The target was an archaeal ArnR1-like winged helix-turn-helix domain-containing protein.

Target sequence: MLMSKMGEATDRILESLNEFENLTLKEVMKKVPLANKEVLDFMETSGLIEQKEGKARITELGVELLKVEH

Starting nanobody (VHH) sequence: QVQLVETGGGLVQAGGSLRLSCVASGGSFNLFLVGWFRQAPGKERDFVAGIDWNRDYTYYQDSVKGRFTISRDNAKNTVYLQMNSLKPEDTAVYYCKALYTDASLPDDVDGVWGRGTLVTVSS

In silico complex, binder last:
């Protein structure tokens, strides 16, 4: 099944944070055009990403979710 | 506009089970992430369980792992929360939240909350 644009945005957010450990949420939004506050808030409150000292990072759960597509 | 309606709440004794439903409706839309959250009196709204709609991947807060199961029915745009081995501390209003796009505005991601359904677990 082809991934929707929202599924792509979620994957690109996780991929960006898996590749670049110390991005601010603003930097993530710049790399992923569909990433908005609603998407990032959902992902953070769901434990897929976390923010520490103003920087976002992928969690262990986020890494697991990213790998499921393969 | 997409609307979410939760059903299935009620009063149950500790050790019992309930199944919650969250039905999404309202025109043409695509769901992406759907989650269950709960709010006990005087507490903040906390994450319970989530499902990535496109990958059918599920994930859970540690306190509910092994007891709660999130699932979906794509044909009905419905997400379920099967709650087993219920405890008094599970008492809360349960809300679903969905991230979606309107099919006519596929680049415009939005979120929507349901109204909630009350679950009361008595000892």
């Amino acid at each position: 099944m082809l991934m929707s644009k929202m599924g792509e945005a979620t994957d690109r957010i996780l991929e960006s944070l898996n590749e670049f450990e110390n991005l601010t949420l603003k930097e993530v939004m710049k790399k992923v055009p569909l990433a908005n506050k609603e998407v990032l808030d959902f992902m953070e409150t769901s434990g897929l990403i976390e923010q520490k000292e103003g920087k976002a990072r992928i969690t262990e759960l986020g890494v697991e979710l990213l790998k499921v597509e393969h | 506009q997409v609307q979410l309606v939760e059903t299935g709440g009620g009063l149950v004794q500790a050790g019992g089970s309930l199944r919650l439903s969250c039905v999404a409706s309202g025109g043409s839309f695509n769901l992406f992430l759907v989650g269950w959250f709960r709010q006990a009196p005087g507490k903040e709204r906390d994450f319970v369980a989530g499902i990535d709609w496109n990958r059918d991947y599920t994930y859970y807060q540690d306190s509910v792992k092994g007891r709660f199961t999130i699932s979906r029915d794509n044909a009905k745009n419905t997400v379920y929360l099967q709650m087993n081995s219920l405890k008094p501390e599970d008492t809360a209003v349960y809300y679903c939240k969905a991230l979606y796009t309107d099919a006519s505005l596929p680049d415009d991601v939005d979120g929507v909350w349901g109204r909630g359904t009350l679950v009361t677990v008595s000892s």

Every structure and outcome here reflects a computational prediction of the interface, not a laboratory measurement.

The first design made Y59→L in the nanobody's CDR2 (numbering is sequential along each chain), and the predicted affinity for the target was lower. The mutation traded an aromatic ring and its hydroxyl for a branched aliphatic side chain. Neither the starting design nor the mutant had a reliable binding pose, so no contact could explain the difference. The start remained the running best.

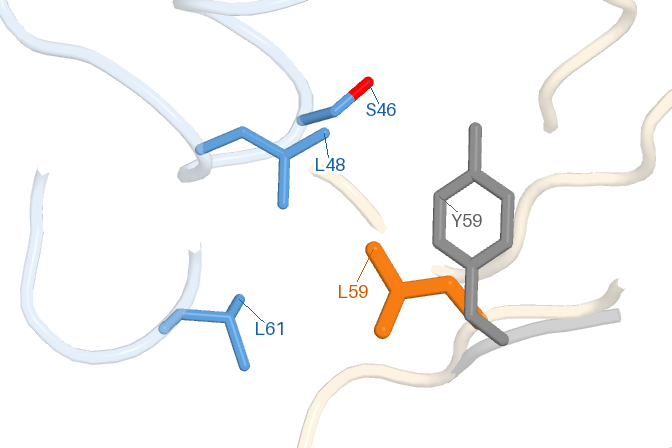
Y59→L near target S46, L48 and L61, with the old binder laid onto the new pose, the old side chain gray, the new one orange and target residues blue. Only one of the repeated predictions is pictured each time, with dashes for its possible hydrogen bonds; the description keeps to bonds found in a majority of the models.

After N54→R + Y57→R + Y59→I + G111→E, the binder showed a predicted loss in affinity relative to the running best. This design put two positive charges and an isoleucine into CDR2, and a negative charge into CDR3. Its placement on the target was still uncertain, and no one mutation could be blamed.

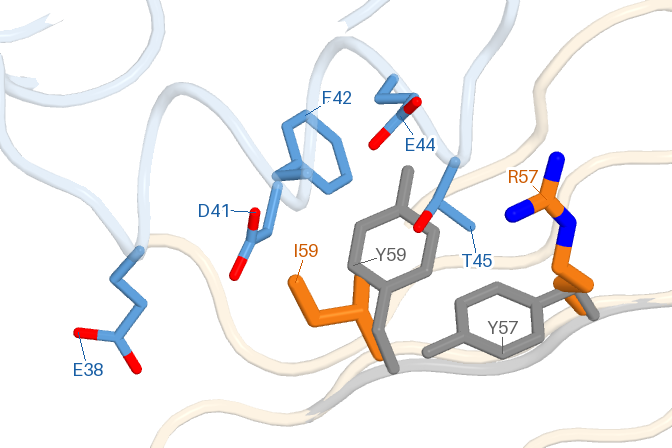
Y57→R + Y59→I near target E38, D41, F42, E44 and T45, with the old binder laid onto the new pose.

With Y59→V, computed affinity was diminished versus the running best. Valine is smaller than leucine and, like it, cannot make side-chain hydrogen bonds. Both replacements suggested that the tyrosine offered something aliphatic residues did not, though there was no dependable pose to show what.

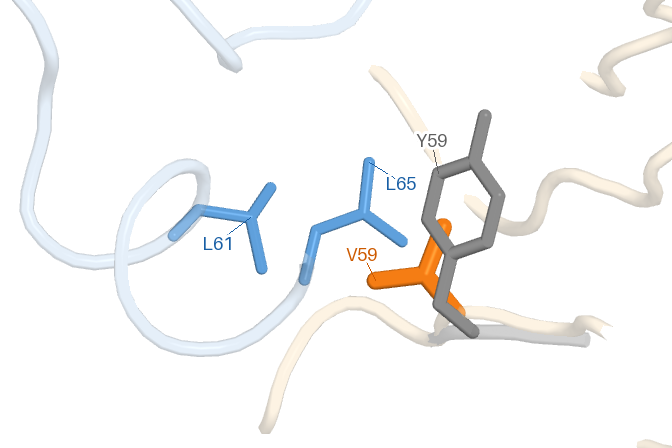
Y59→V near target L61 and L65, with the old binder laid onto the new pose.

After L99→F in CDR3, the predicted affinity was lower. The side chain stayed hydrophobic but became larger and more rigid. The nanobody again found no convincing position on the target, leaving the cause unresolved.

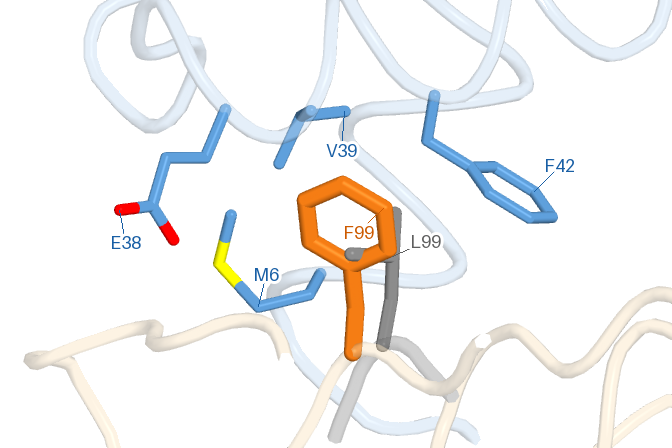
L99→F with target M6, E38, V39 and F42.

Y57→F in CDR2 brought a large predicted gain in affinity over the running best. A well-defined pose now emerged, with the binder's F57 lying against target L61, E64 and L65 on a helix and V68 just beyond it. This patch is mostly nonpolar. Phenylalanine is tyrosine without the hydroxyl, so it probably could settle there without burying a polar group that lacked a partner. This design became the running best.

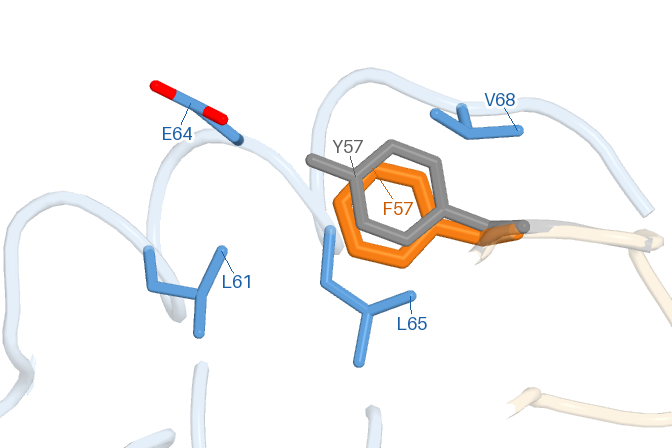
Y57→F with target L61, E64, L65 and V68.

With F32→D in CDR1, modelled affinity improved over the running best. The phenylalanine had rested against target M3 and T10, whereas the aspartate touched M6 and formed a hydrogen bond with T10. Target T10 lies near the start of a helix, where exposed backbone NH groups often welcome a short acidic side chain. That polar fit plausibly outweighed the lost hydrophobic contact, and D32 was carried forward.

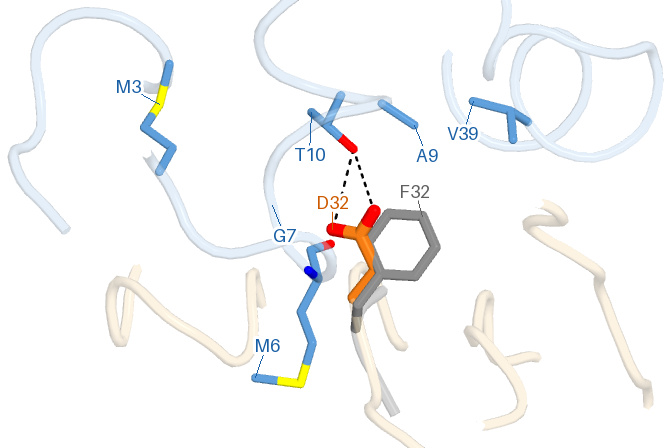
F32→D with target M3, M6, G7, A9, T10 and V39.

After N30→S in CDR1, the predicted affinity was about the same. The asparagine had touched target M6, while the shorter serine made no lasting contact. That contact apparently contributed little, and the running best kept N30.

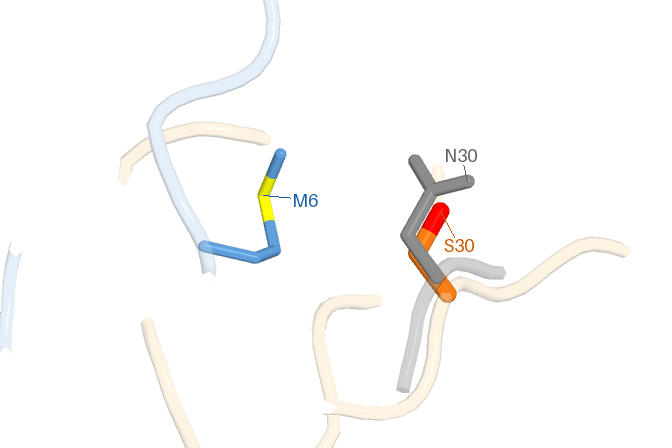
N30→S with target M6.

N30→P + G35→S + L99→V + G111→A gave a large predicted loss in affinity relative to the running best. In CDR1, N30 had contacted target M6 and G35 had grazed target F42. In CDR3, L99 had nestled against target E38, V39 and F42, and G111 had brushed E38. The mutant no longer had a reliable pose. Shortening the leucine, stiffening the loop with proline or adding bulk at either glycine could each have hurt, but their effects could not be separated.

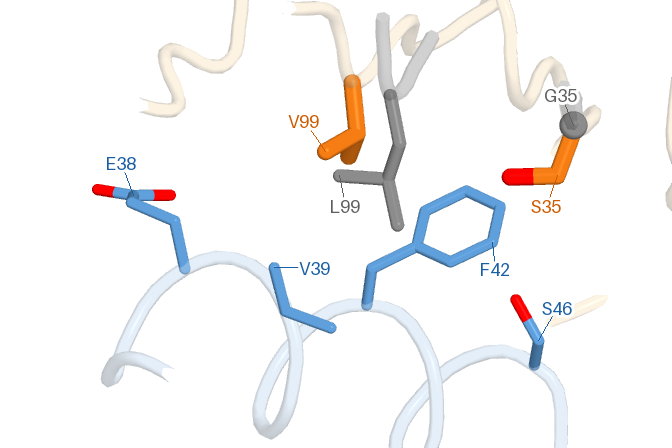
L99→V + G35→S with target E38, V39, F42 and S46.

With Y59→H, computed affinity was roughly retained. The tyrosine had hydrogen-bonded to target S46 and packed against S46, L48 and L61. Histidine bonded to the S46 backbone and kept the L61 contact. Elsewhere, binder D32 gained hydrogen bonds to target S4 and the G7 backbone, while CDR2 lost contacts with target L65, V68 and E69. A polar ring seemed an adequate substitute, but with no clear gain, Y59 stayed.

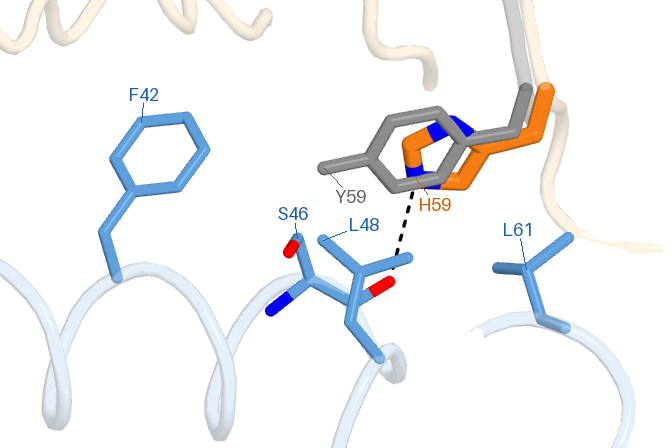
Y59→H with target F42, S46, L48 and L61.

After L31→I in CDR1, the predicted affinity was lower. The leucine had only skimmed target M6, and the isoleucine had no consistent contact. Binder D32 gained a hydrogen bond to target S4, and binder R55 lost touch with target E69. These small changes did not readily explain the drop. Branching next to the backbone may have altered the loop's shape.

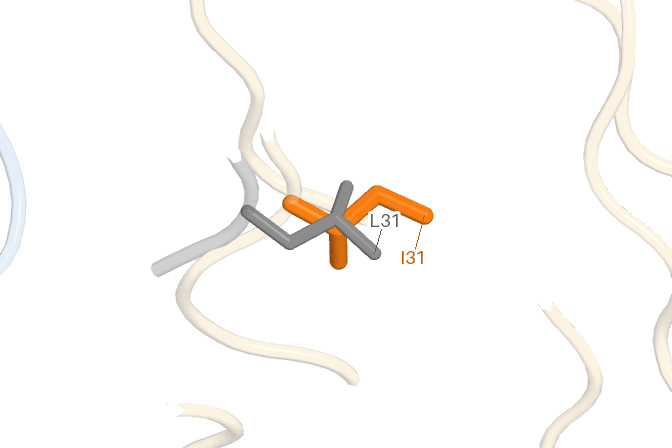
L31→I, with no target residue close enough to be drawn.

After D52→Y in CDR2, the binder showed a predicted gain in affinity over the running best. The aspartate had touched only target L65. The tyrosine packed against T10, D11 and L65, and hydrogen-bonded to the D11 side chain and the backbones of G7 and D11. Binder D32 also moved from target M6 to G7 and gained bonds to the A9 and T10 backbones, although binder R55 lost a backbone bond to L65 and its contact with E69. Tyrosine probably helped by filling space, supplying a hydroxyl and removing a negative charge from the vicinity of target D11. It joined the running best.

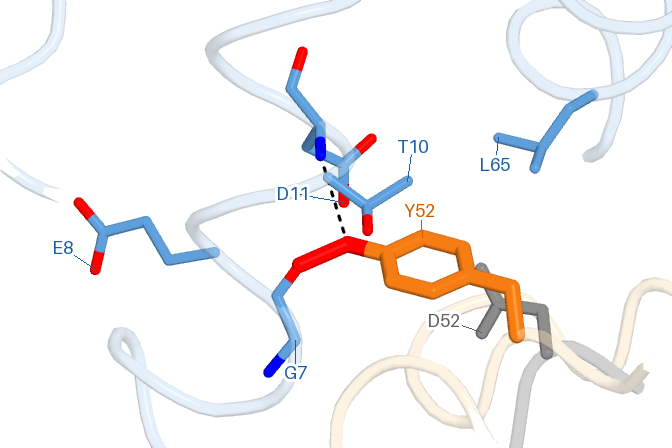
D52→Y with target G7, E8, T10, D11 and L65.

With N54→T in CDR2, modelled affinity fell sharply versus the running best. The asparagine had hydrogen-bonded to target D11, whereas the threonine merely rested against G7. Binder L33 also lost contact with target T10. Although threonine can donate a hydrogen bond, it was probably too short to reach the aspartate.

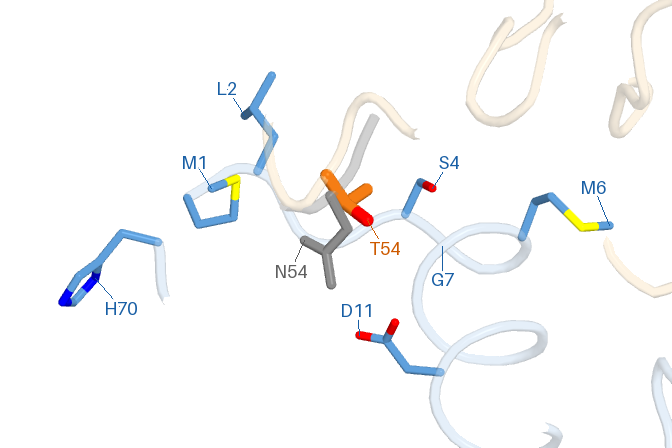
N54→T with target M6, G7, D11, H70 and neighboring residues.

After N30→S + V34→Q + N54→K + L99→I, the predicted affinity was higher. In CDR2, K54 replaced the hydrogen bond to target D11 with a salt bridge and also lay against E8 and H70, a sensible match for an acidic patch. In CDR1, S30 kept the contact with target M6 and bonded to the K5 backbone, while Q34, like the valine, only grazed target F42. In CDR3, I99 preserved the leucine's contacts with target E38, V39 and F42.

Elsewhere, binder D32 gained a bond to the target's E8 backbone. Against these additions, binder D107 lost a salt bridge with target K5, binder V109 left target V39, and binder D110 came close to the like-charged target E38. The lysine was a plausible contributor, but none of the mutations was isolated on this background, and N30→S alone had earlier been neutral. All four were carried forward.

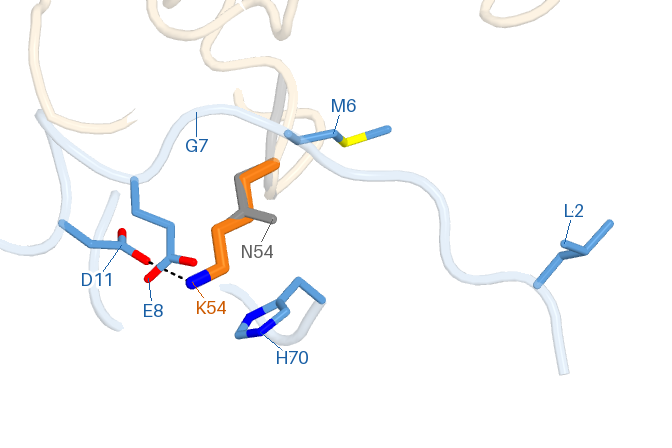
N54→K with target E8, D11, H70 and neighboring residues.

Q34→R led to a large predicted loss in affinity relative to the running best. The glutamine had made only glancing contact with target F42, yet with arginine the pose became unreliable. So slight a contact did not explain the result. A position that accommodated valine and glutamine may have lacked room for a longer, charged side chain.

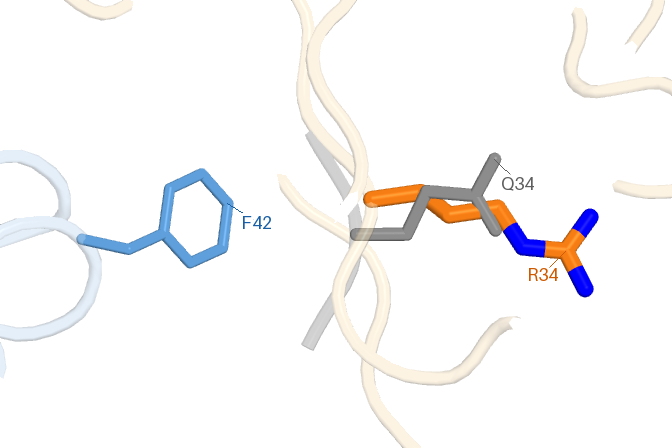
Q34→R with target F42.

With D32→G, computed affinity was greatly diminished. The aspartate had contacted target G7 and A9 and hydrogen-bonded to the backbones of E8, A9 and T10, as well as to the T10 side chain. Glycine only brushed M6. Binder Y52 also lost its bond to the target's D11 backbone, and new contacts with target M3 and M6 did not compensate. Since both phenylalanine and glycine fared worse, the likely advantage of aspartate was its ability to cap the start of the helix.

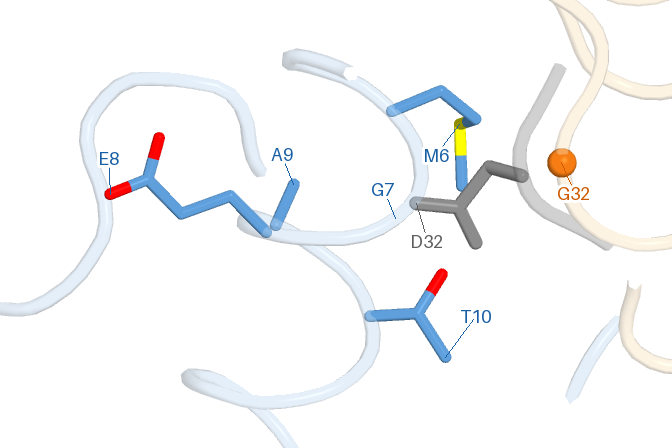
D32→G with target M6, G7, E8, A9 and T10.

After R55→S in CDR2, the predicted affinity was far lower. The arginine had formed a salt bridge with target D11, lain along L65, L66, V68 and H70, and bonded to the L66 and V68 backbones. Serine kept just a faint contact with V68. The pose shifted, and binder D32 lost its bonds to the target's E8 and A9 backbones while gaining one to S4. Arginine's length and charge appeared to tie the two ends of the target chain to the binder, which serine could not do.

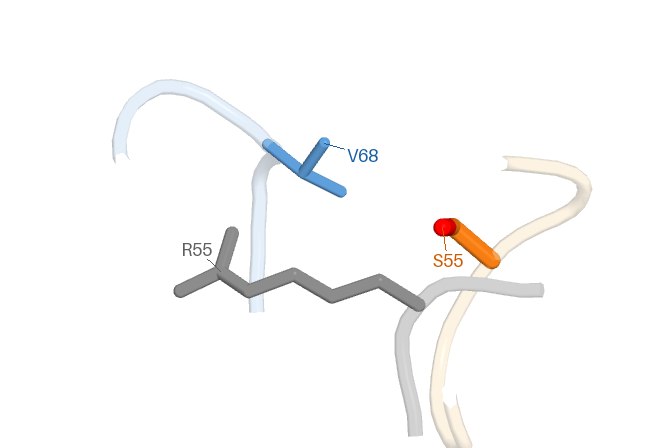
R55→S near target V68, with the old binder laid onto the new pose.

After F57→I, the binder showed a large predicted loss in affinity relative to the running best. Isoleucine still touched target L65 and V68 but no longer reached L61 or E64. Binder D32 and Y52 also lost hydrogen bonds to the target backbone. Hydrophobicity alone seemed insufficient here. Together with the earlier result for tyrosine, this pointed to a need for a broad, flat, nonpolar ring.

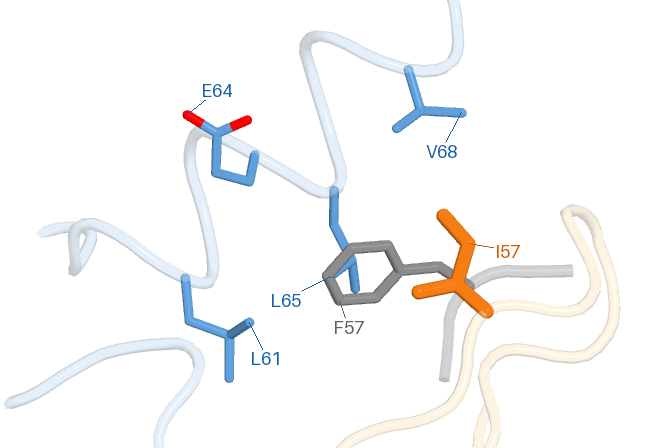
F57→I with target L61, E64, L65 and V68.

With Y59→L, now made on the current running best, modelled affinity dropped steeply. Leucine kept the contacts with target S46, L48 and L61 but could not hydrogen-bond to S46. Binder F47 gained a contact with target T45, while S30 and D32 lost some of their hold on target M6, G7 and E8. Histidine had kept a bond to S46 and held level, whereas leucine and valine had not matched tyrosine, so a ring able to hydrogen-bond was probably what mattered.

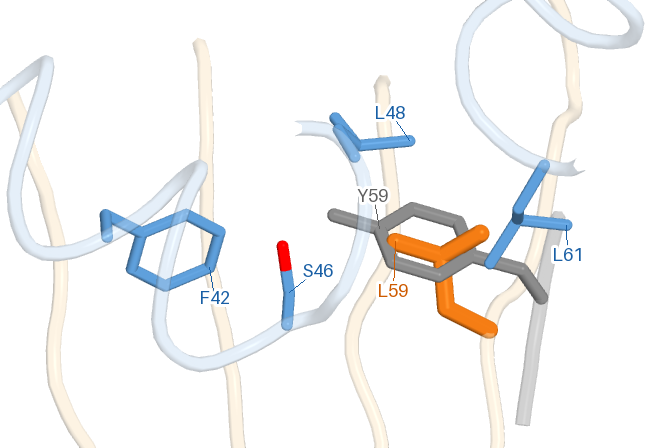
Y59→L with target F42, S46, L48 and L61.

The overall best design carried N30→S + F32→D + V34→Q + D52→Y + N54→K + Y57→F + L99→I. It had a confidently modelled interface and was predicted to bind far better than the start.

Final sequence: QVQLVETGGGLVQAGGSLRLSCVASGGSFSLDLQGWFRQAPGKERDFVAGIYWKRDFTYYQDSVKGRFTISRDNAKNTVYLQMNSLKPEDTAVYYCKAIYTDASLPDDVDGVWGRGTLVTVSS

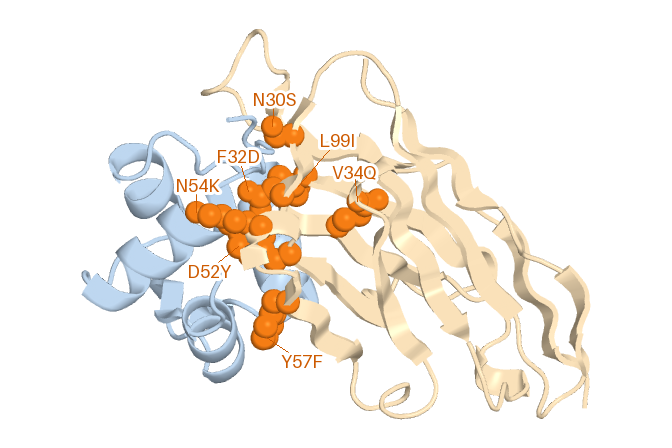
The whole final complex, with the target pale blue, the binder pale orange and the side chains that differ from the start shown as orange spheres.

For this target, the predictions favored polar side chains around G7 to D11. Aspartate at binder position 32 bonded to the exposed backbone and T10, and tyrosine at 52 supplied both packing and hydrogen bonds. Arginine at 55 and a donor long enough to reach from 54, asparagine or lysine, engaged target D11.

On the more hydrophobic surfaces, the predictions favored phenylalanine at binder position 57 against target L61, L65 and V68, and tyrosine or histidine at 59 beside target S46. Leucine or isoleucine at 99 suited target V39 and F42, with binder L33 and framework F37 also resting on F42 and binder K97 pairing with target E38.

The predictions argued against removing the carboxylate at binder position 32, using threonine at 54 or serine at 55, and replacing the rings at 57 or 59 with aliphatic side chains. They also disfavored tyrosine at 57, arginine at 34, isoleucine at 31 and, less certainly, phenylalanine at 99.